# Side-chain swaps in a minibinder against a Weissella confusa metalloprotease

The target was a matrixin family metalloprotease from *Weissella confusa*, possibly a single domain of it.

Target sequence: MKFIKGLAGIITATALLVNTTIVDAATWAYSNLNASETVVAYSADYPAQTAAAAAYWNSLAGTTVVAVTNNQADATVTIEKKDTPAGDADPNVALTYAPNGITDIYPSRIASQGVDLQTVITHELGHSLGLDHDAGSTLMAPAGGQLGGQAHDYQTLKADLASHGRQLDNPAYESANSGASSQASSS

Starting binder: MEDKVRKNEKLKELMDEGGYYLYDYRYVEKNDAYMIFLKRKDDGEKKIYSLSLDGKTVIEIISIQ

All structures were computed, and every effect on binding is a prediction drawn from them, not a measurement.

## Round 1: Arg26→Leu/Lys30→Leu

Per the model, Arg26→Leu/Lys30→Leu probably lowered affinity sharply relative to the starting design, which remained the parent (the best design so far). Binder Arg26 had formed salt bridges with target Glu80 and Asp104, while Lys30 lay against target Gln72 and Thr78. The variant could not be placed reliably. Leucine cannot pair with carboxylates, a plausible cause of the loss.

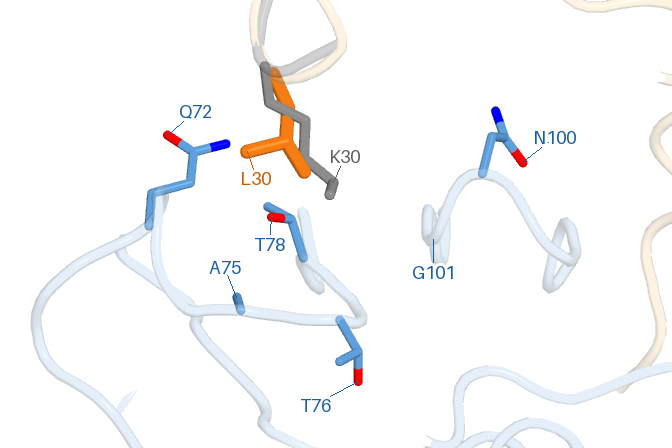
Lys30→Leu, overlaid on the parent's pose near target Gln72 and Thr78, with the old side chain gray, the new one orange and target residues blue. Each close-up shows one of several predicted models, with close polar atoms joined by dashes; a bond that most other predictions lack is treated as absent in the text.

## Round 2: Ile62→Leu/Gln65→Ser

Ile62→Leu/Gln65→Ser was predicted to be better and became the parent. Like isoleucine, Leu62 rested against target Trp28 and Tyr30 and hydrogen-bonded backbone to backbone with target Ala98. Ser65 preserved the hydrogen bonds to target Asn92 and His123. Elsewhere, binder Phe37 met target Tyr97 and Arg26 met target Ile102, although Ile59 left target Pro99. The swapped residues' own contacts did not explain the gain.

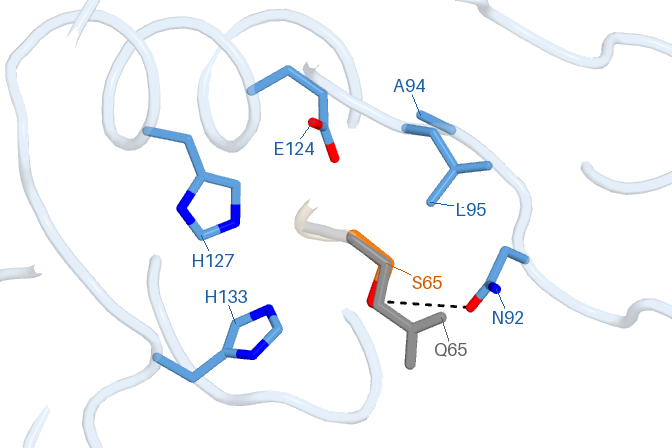
Gln65→Ser beside target Asn92, His127 and His133.

## Round 3: Arg26→Lys/Ile61→Val

The modelled Arg26→Lys/Ile61→Val complex bound far less tightly than the parent complex. Lys26 still paired with target Glu80 and Asp104, while the shorter Val61 touched target Tyr97 but no longer Asn100. Lysine offers fewer hydrogen-bond donors than arginine, and valine less nonpolar surface than isoleucine; either might have mattered.

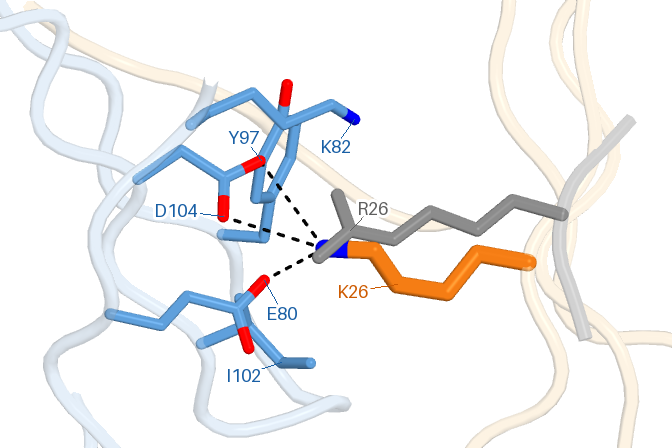
Arg26→Lys among target Glu80, Lys82, Ile102 and Asp104.

## Round 4: Asn31→Gln/Phe37→Arg

The computed affinity of Asn31→Gln/Phe37→Arg came out behind the parent's. Binder Asn31 had only grazed target Asn100, whereas the longer Gln31 leaned on it and hydrogen-bonded to its backbone. Arg37 replaced phenylalanine's packing on target Tyr97 with a hydrogen bond. The new polar contacts may not have repaid the loss of nonpolar cover on that ring.

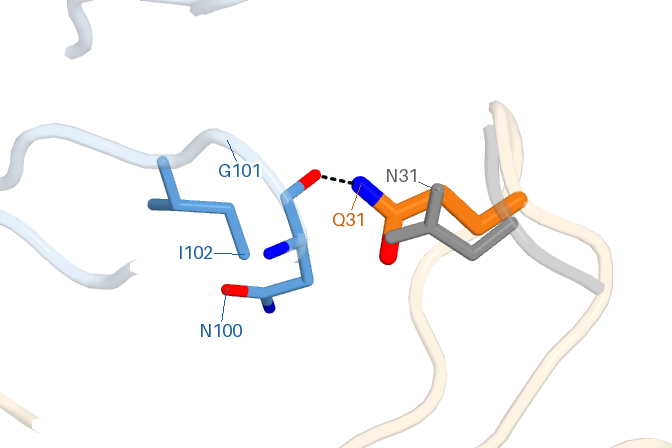
Asn31→Gln next to target Asn100, Gly101 and Ile102.

## Round 5: Glu60→Ser/Ser63→Asn

Glu60→Ser/Ser63→Asn probably weakened binding greatly, according to the model. In the parent, Glu60 merely brushed target Tyr30, Ala98 and Pro99, and Ser63 sat against target Tyr97. No dependable pose emerged for the variant, so the cause remained uncertain, though a larger residue at binder position 63 may have fitted poorly.

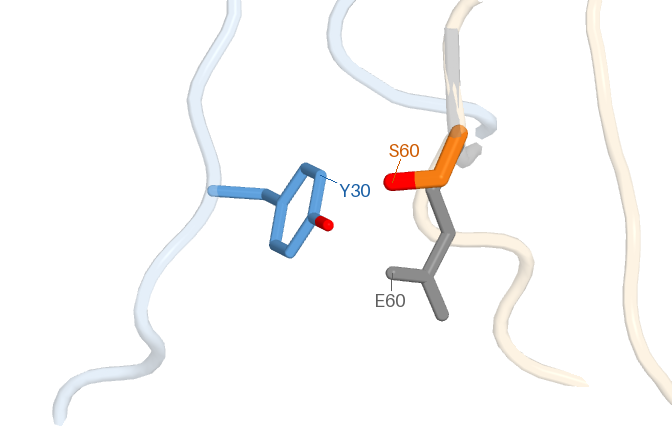
Glu60→Ser, overlaid on the parent's pose near target Tyr30.

## Round 6: Phe37→Ile/Ser50→Asn

For Phe37→Ile/Ser50→Asn the prediction was an improvement, and it became the parent. Ile37 maintained nonpolar contact with target Tyr97, so an aromatic ring seemed unnecessary. Ser50 had lacked a stable partner, but the longer Asn50 hydrogen-bonded to target Asn100. Binder Tyr23 also gained a hydrogen bond to target Asp88, and Asp24 a salt bridge to target Lys82, while Ile61 left target Tyr97 and Asn100. The added polar pairings may have helped, but neither swap was tested alone.

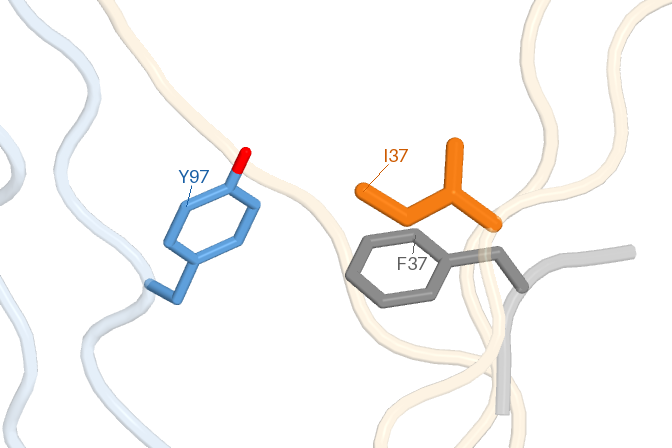
Phe37→Ile against target Tyr97.

## Round 7: Ile37→Met/Ile61→Ala

The Ile37→Met/Ile61→Ala variant was predicted to bind much less tightly than the parent. Met37 still touched target Tyr97, and Ala61 still touched target Pro99, so contacts alone gave no explanation. As in round 3, a smaller residue at binder position 61 accompanied a large loss, suggesting that isoleucine's bulk was useful.

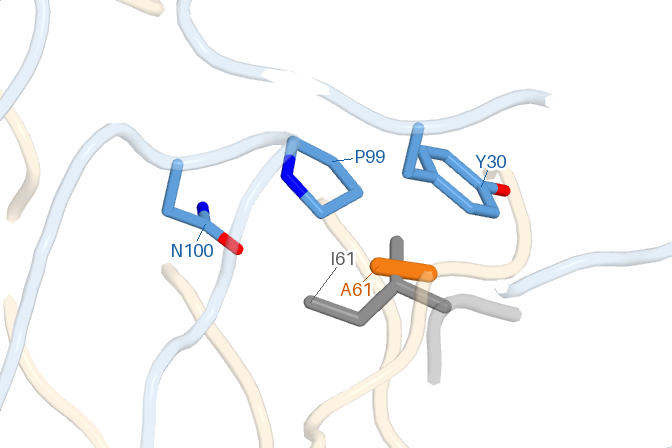
Ile61→Ala near target Tyr30, Pro99 and Asn100.

## Round 8: Ser63→His/Ile64→Tyr

Set against the parent, Ser63→His/Ile64→Tyr fell behind in predicted affinity. Binder Ile64 had nestled among target Trp28, His127, Asp132 and His133, with backbone hydrogen bonding to target Thr96. The pose shifted, and the binder's tail slipped by a residue: His63 moved to target Trp28, Tyr30 and Ala98, Tyr64 to target Tyr97, and Ser65 took over the pairing with Thr96. The bulkier rings probably did not fit the original arrangement.

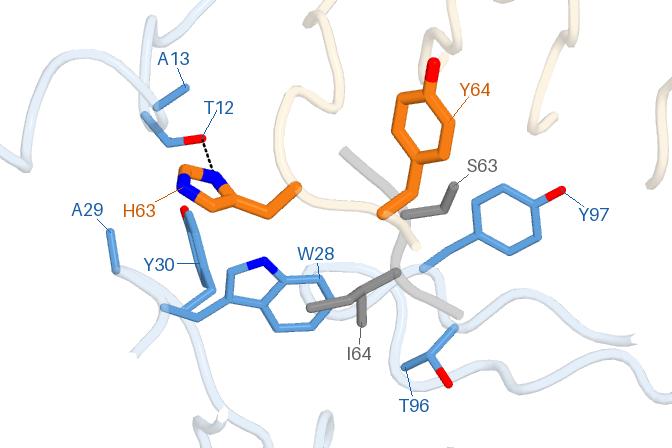
Ser63→His/Ile64→Tyr near target Trp28, Tyr30, Thr96 and Tyr97, with the old binder overlaid on the new pose.

## Round 9: Tyr23→Arg/Ser65→Arg

By the model's estimate, Tyr23→Arg/Ser65→Arg cut affinity steeply. Arg23 turned the hydrogen bond with target Asp88 into a salt bridge but lay close to target Arg109. Arg65 kept serine's contacts and extended to target His133 and the Pro142 backbone, while binder Ile64 lost touch with His133. Charge repulsion or crowding of Ile64 may have outweighed the additions.

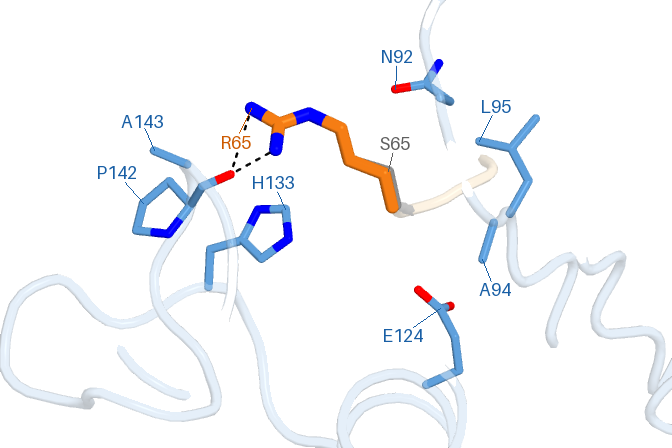
Ser65→Arg near target Asn92, His133 and Pro142.

## Round 10: Arg26→Leu/Leu62→Asp

The computed verdict on Arg26→Leu/Leu62→Asp was far worse. Leu26 gave up the salt bridges to target Glu80 and Asp104 and made only glancing contact with target Ile102. Asp62 stayed against target Tyr30 but lost leucine's backbone hydrogen bond to it. A nonpolar residue now faced acids and an acid faced an aromatic ring, both plausibly costly.

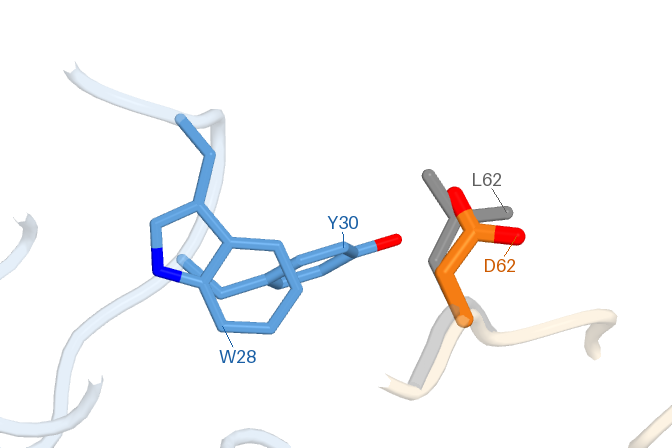
Leu62→Asp beside target Trp28 and Tyr30.

## Round 11: Arg26→Lys/Asn50→Arg

The complex with Arg26→Lys/Asn50→Arg was expected to be far weaker than the parent's. The swaps replaced the binder's partners for target Glu80 and Asp104 (Arg26) and for target Asn100 (Asn50). The variant's placement was too uncertain to show what either new side chain did.

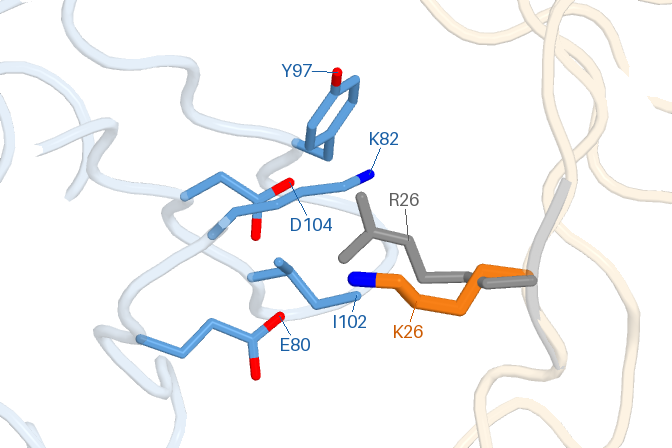
Arg26→Lys, overlaid on the parent's pose near target Glu80, Lys82 and Asp104.

## Round 12: Val28→Ala/Ser63→Lys

In modelled affinity, Val28→Ala/Ser63→Lys trailed the parent by a wide margin. Ala28 retained valine's contact with target Asn100 but not with Ile102. Lys63 stayed on target Tyr97 and reached Leu95, while binder Ile37 lost its hold on Tyr97. Thinner nonpolar packing, or a long charged side chain intruding on it, may have been responsible.

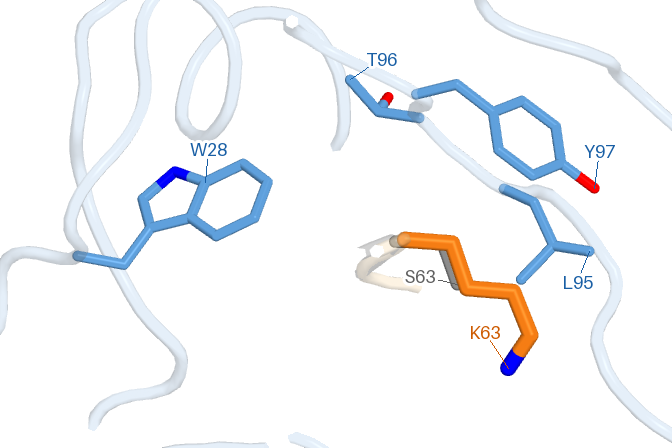
Ser63→Lys near target Leu95, Thr96 and Tyr97.

## Round 13: Val28→Phe/Lys30→Arg

The model indicated that Val28→Phe/Lys30→Arg probably lowered affinity. Phe28 touched target Asn100 and Ile102, as valine had. Arg30 kept the hydrogen bond to the target Thr76 backbone and added contact with target Asn100 and Gly101. No lost contact accounted for the decline; the larger side chains may have crowded this loop.

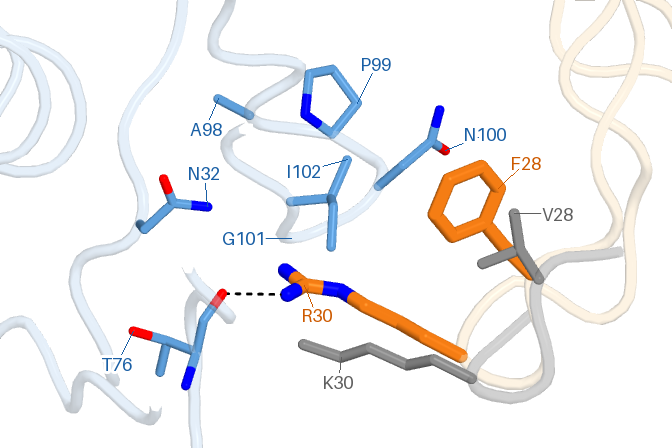
Val28→Phe/Lys30→Arg around target Thr76, Asn100, Gly101 and Ile102.

## Round 14: Met35→Gln/Leu62→Pro

Met35→Gln/Leu62→Pro was computed to be better and became the parent. Gln35 lay against target Tyr97, as methionine had. Pro62 gave up leucine's backbone hydrogen bond to target Tyr30 but packed against target Trp28, Tyr30 and Pro99. Binder Lys39 gained a salt bridge to target Asp88, while Lys30 lost its bond to target Thr76. Proline sits well against aromatic rings and may have stiffened the tail, although its effect was not separated from that of Gln35.

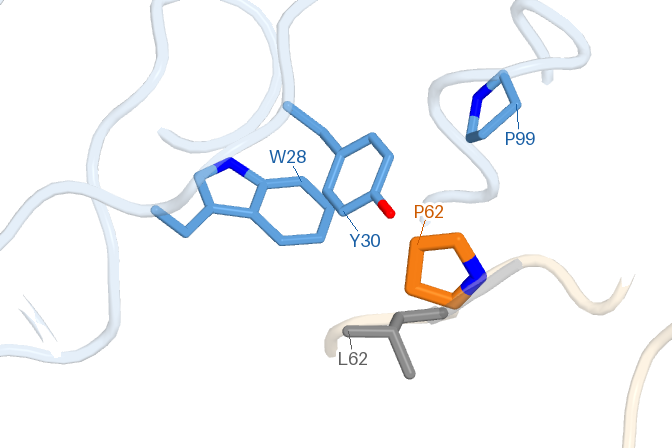
Leu62→Pro among target Trp28, Tyr30 and Pro99.

## Round 15: Arg26→Lys/Pro62→Val

The predicted Arg26→Lys/Pro62→Val complex was much less tightly bound than the parent complex. Lys26 paired with target Glu80 but lost Asp104 and Ile102. Val62 kept contact with target Trp28 and Tyr30, exchanging packing on target Pro99 for backbone hydrogen bonding with Ala98. Every Lys26 variant had now fared badly, suggesting that positive charge alone could not substitute for arginine.

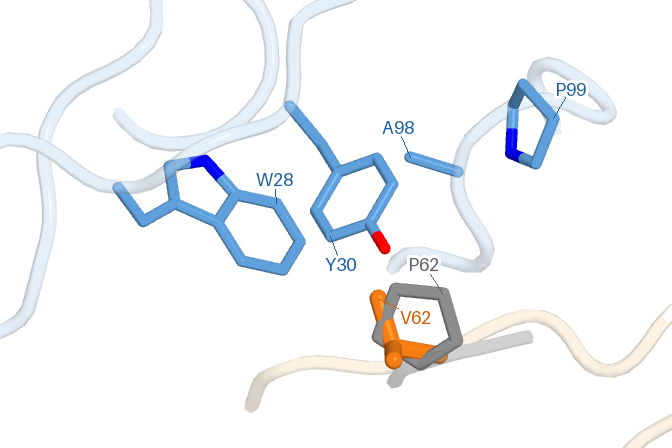
Pro62→Val near target Trp28, Tyr30, Ala98 and Pro99.

## Round 16: Asp24→Glu/Arg26→Asn

The expected affinity of Asp24→Glu/Arg26→Asn came out far below the parent's. Glu24 lost the salt bridge to target Lys82 and hydrogen-bonded to target Tyr106, close to the like charge of target Asp104. Asn26 hydrogen-bonded to Lys82 but left target Glu80 and Asp104 without their arginine. Disrupted charge pairing was the likely cost.

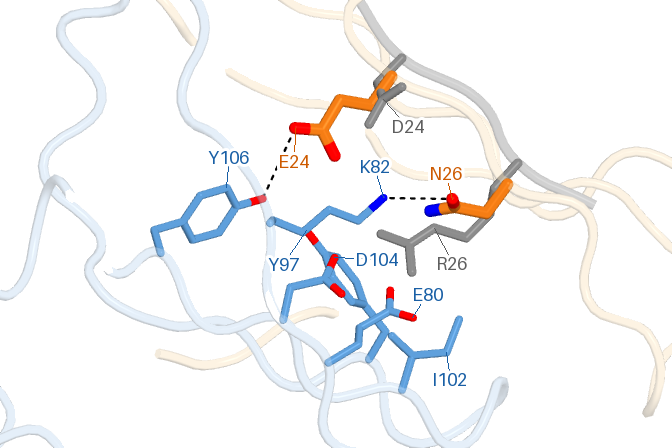
Asp24→Glu/Arg26→Asn near target Glu80, Lys82, Asp104 and Tyr106.

## The final design and the target's preferences

The best design was that of round 14, carrying Met35→Gln/Phe37→Ile/Ser50→Asn/Ile62→Pro/Gln65→Ser. It was predicted to bind far better than the starting design, with a confidently modelled interface.

Final binder: MEDKVRKNEKLKELMDEGGYYLYDYRYVEKNDAYQIILKRKDDGEKKIYNLSLDGKTVIEIPSIS

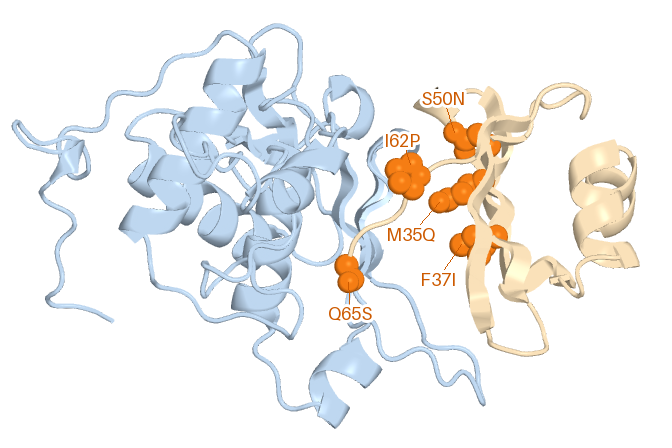
The whole final complex, with the target pale blue, the binder pale orange and side chains that differ from the start shown as orange spheres.

Because swaps came in pairs, preferences at single positions remained inferences. The predictions favored arginine at binder position 26, bridging target Glu80 and Asp104; every variant that replaced it fared far worse. Complementary charges accompanied it, with binder Asp24, Lys39 and Lys46 facing target Lys82, Asp88 and Asp90, respectively. Around target Tyr97, the predictions favored uncharged packing from binder Gln35, Ile37 and Ile48, with a small serine at 63. Target Asn100 was suited by hydrogen bonds from binder Asn31 and Asn50 and by the medium-sized Val28.

In the binder's tail, the predictions favored Ile61 against target Pro99, Pro62 against target Trp28 and Tyr30, Ile64 beside target Trp28 and His127 with its backbone paired to Thr96, and a compact Ser65 by target Asn92. They disfavored shrinking binder position 61, enlarging 63 to 65, and placing charges against the target's aromatic rings. Extra contacts alone did not reliably improve predicted binding.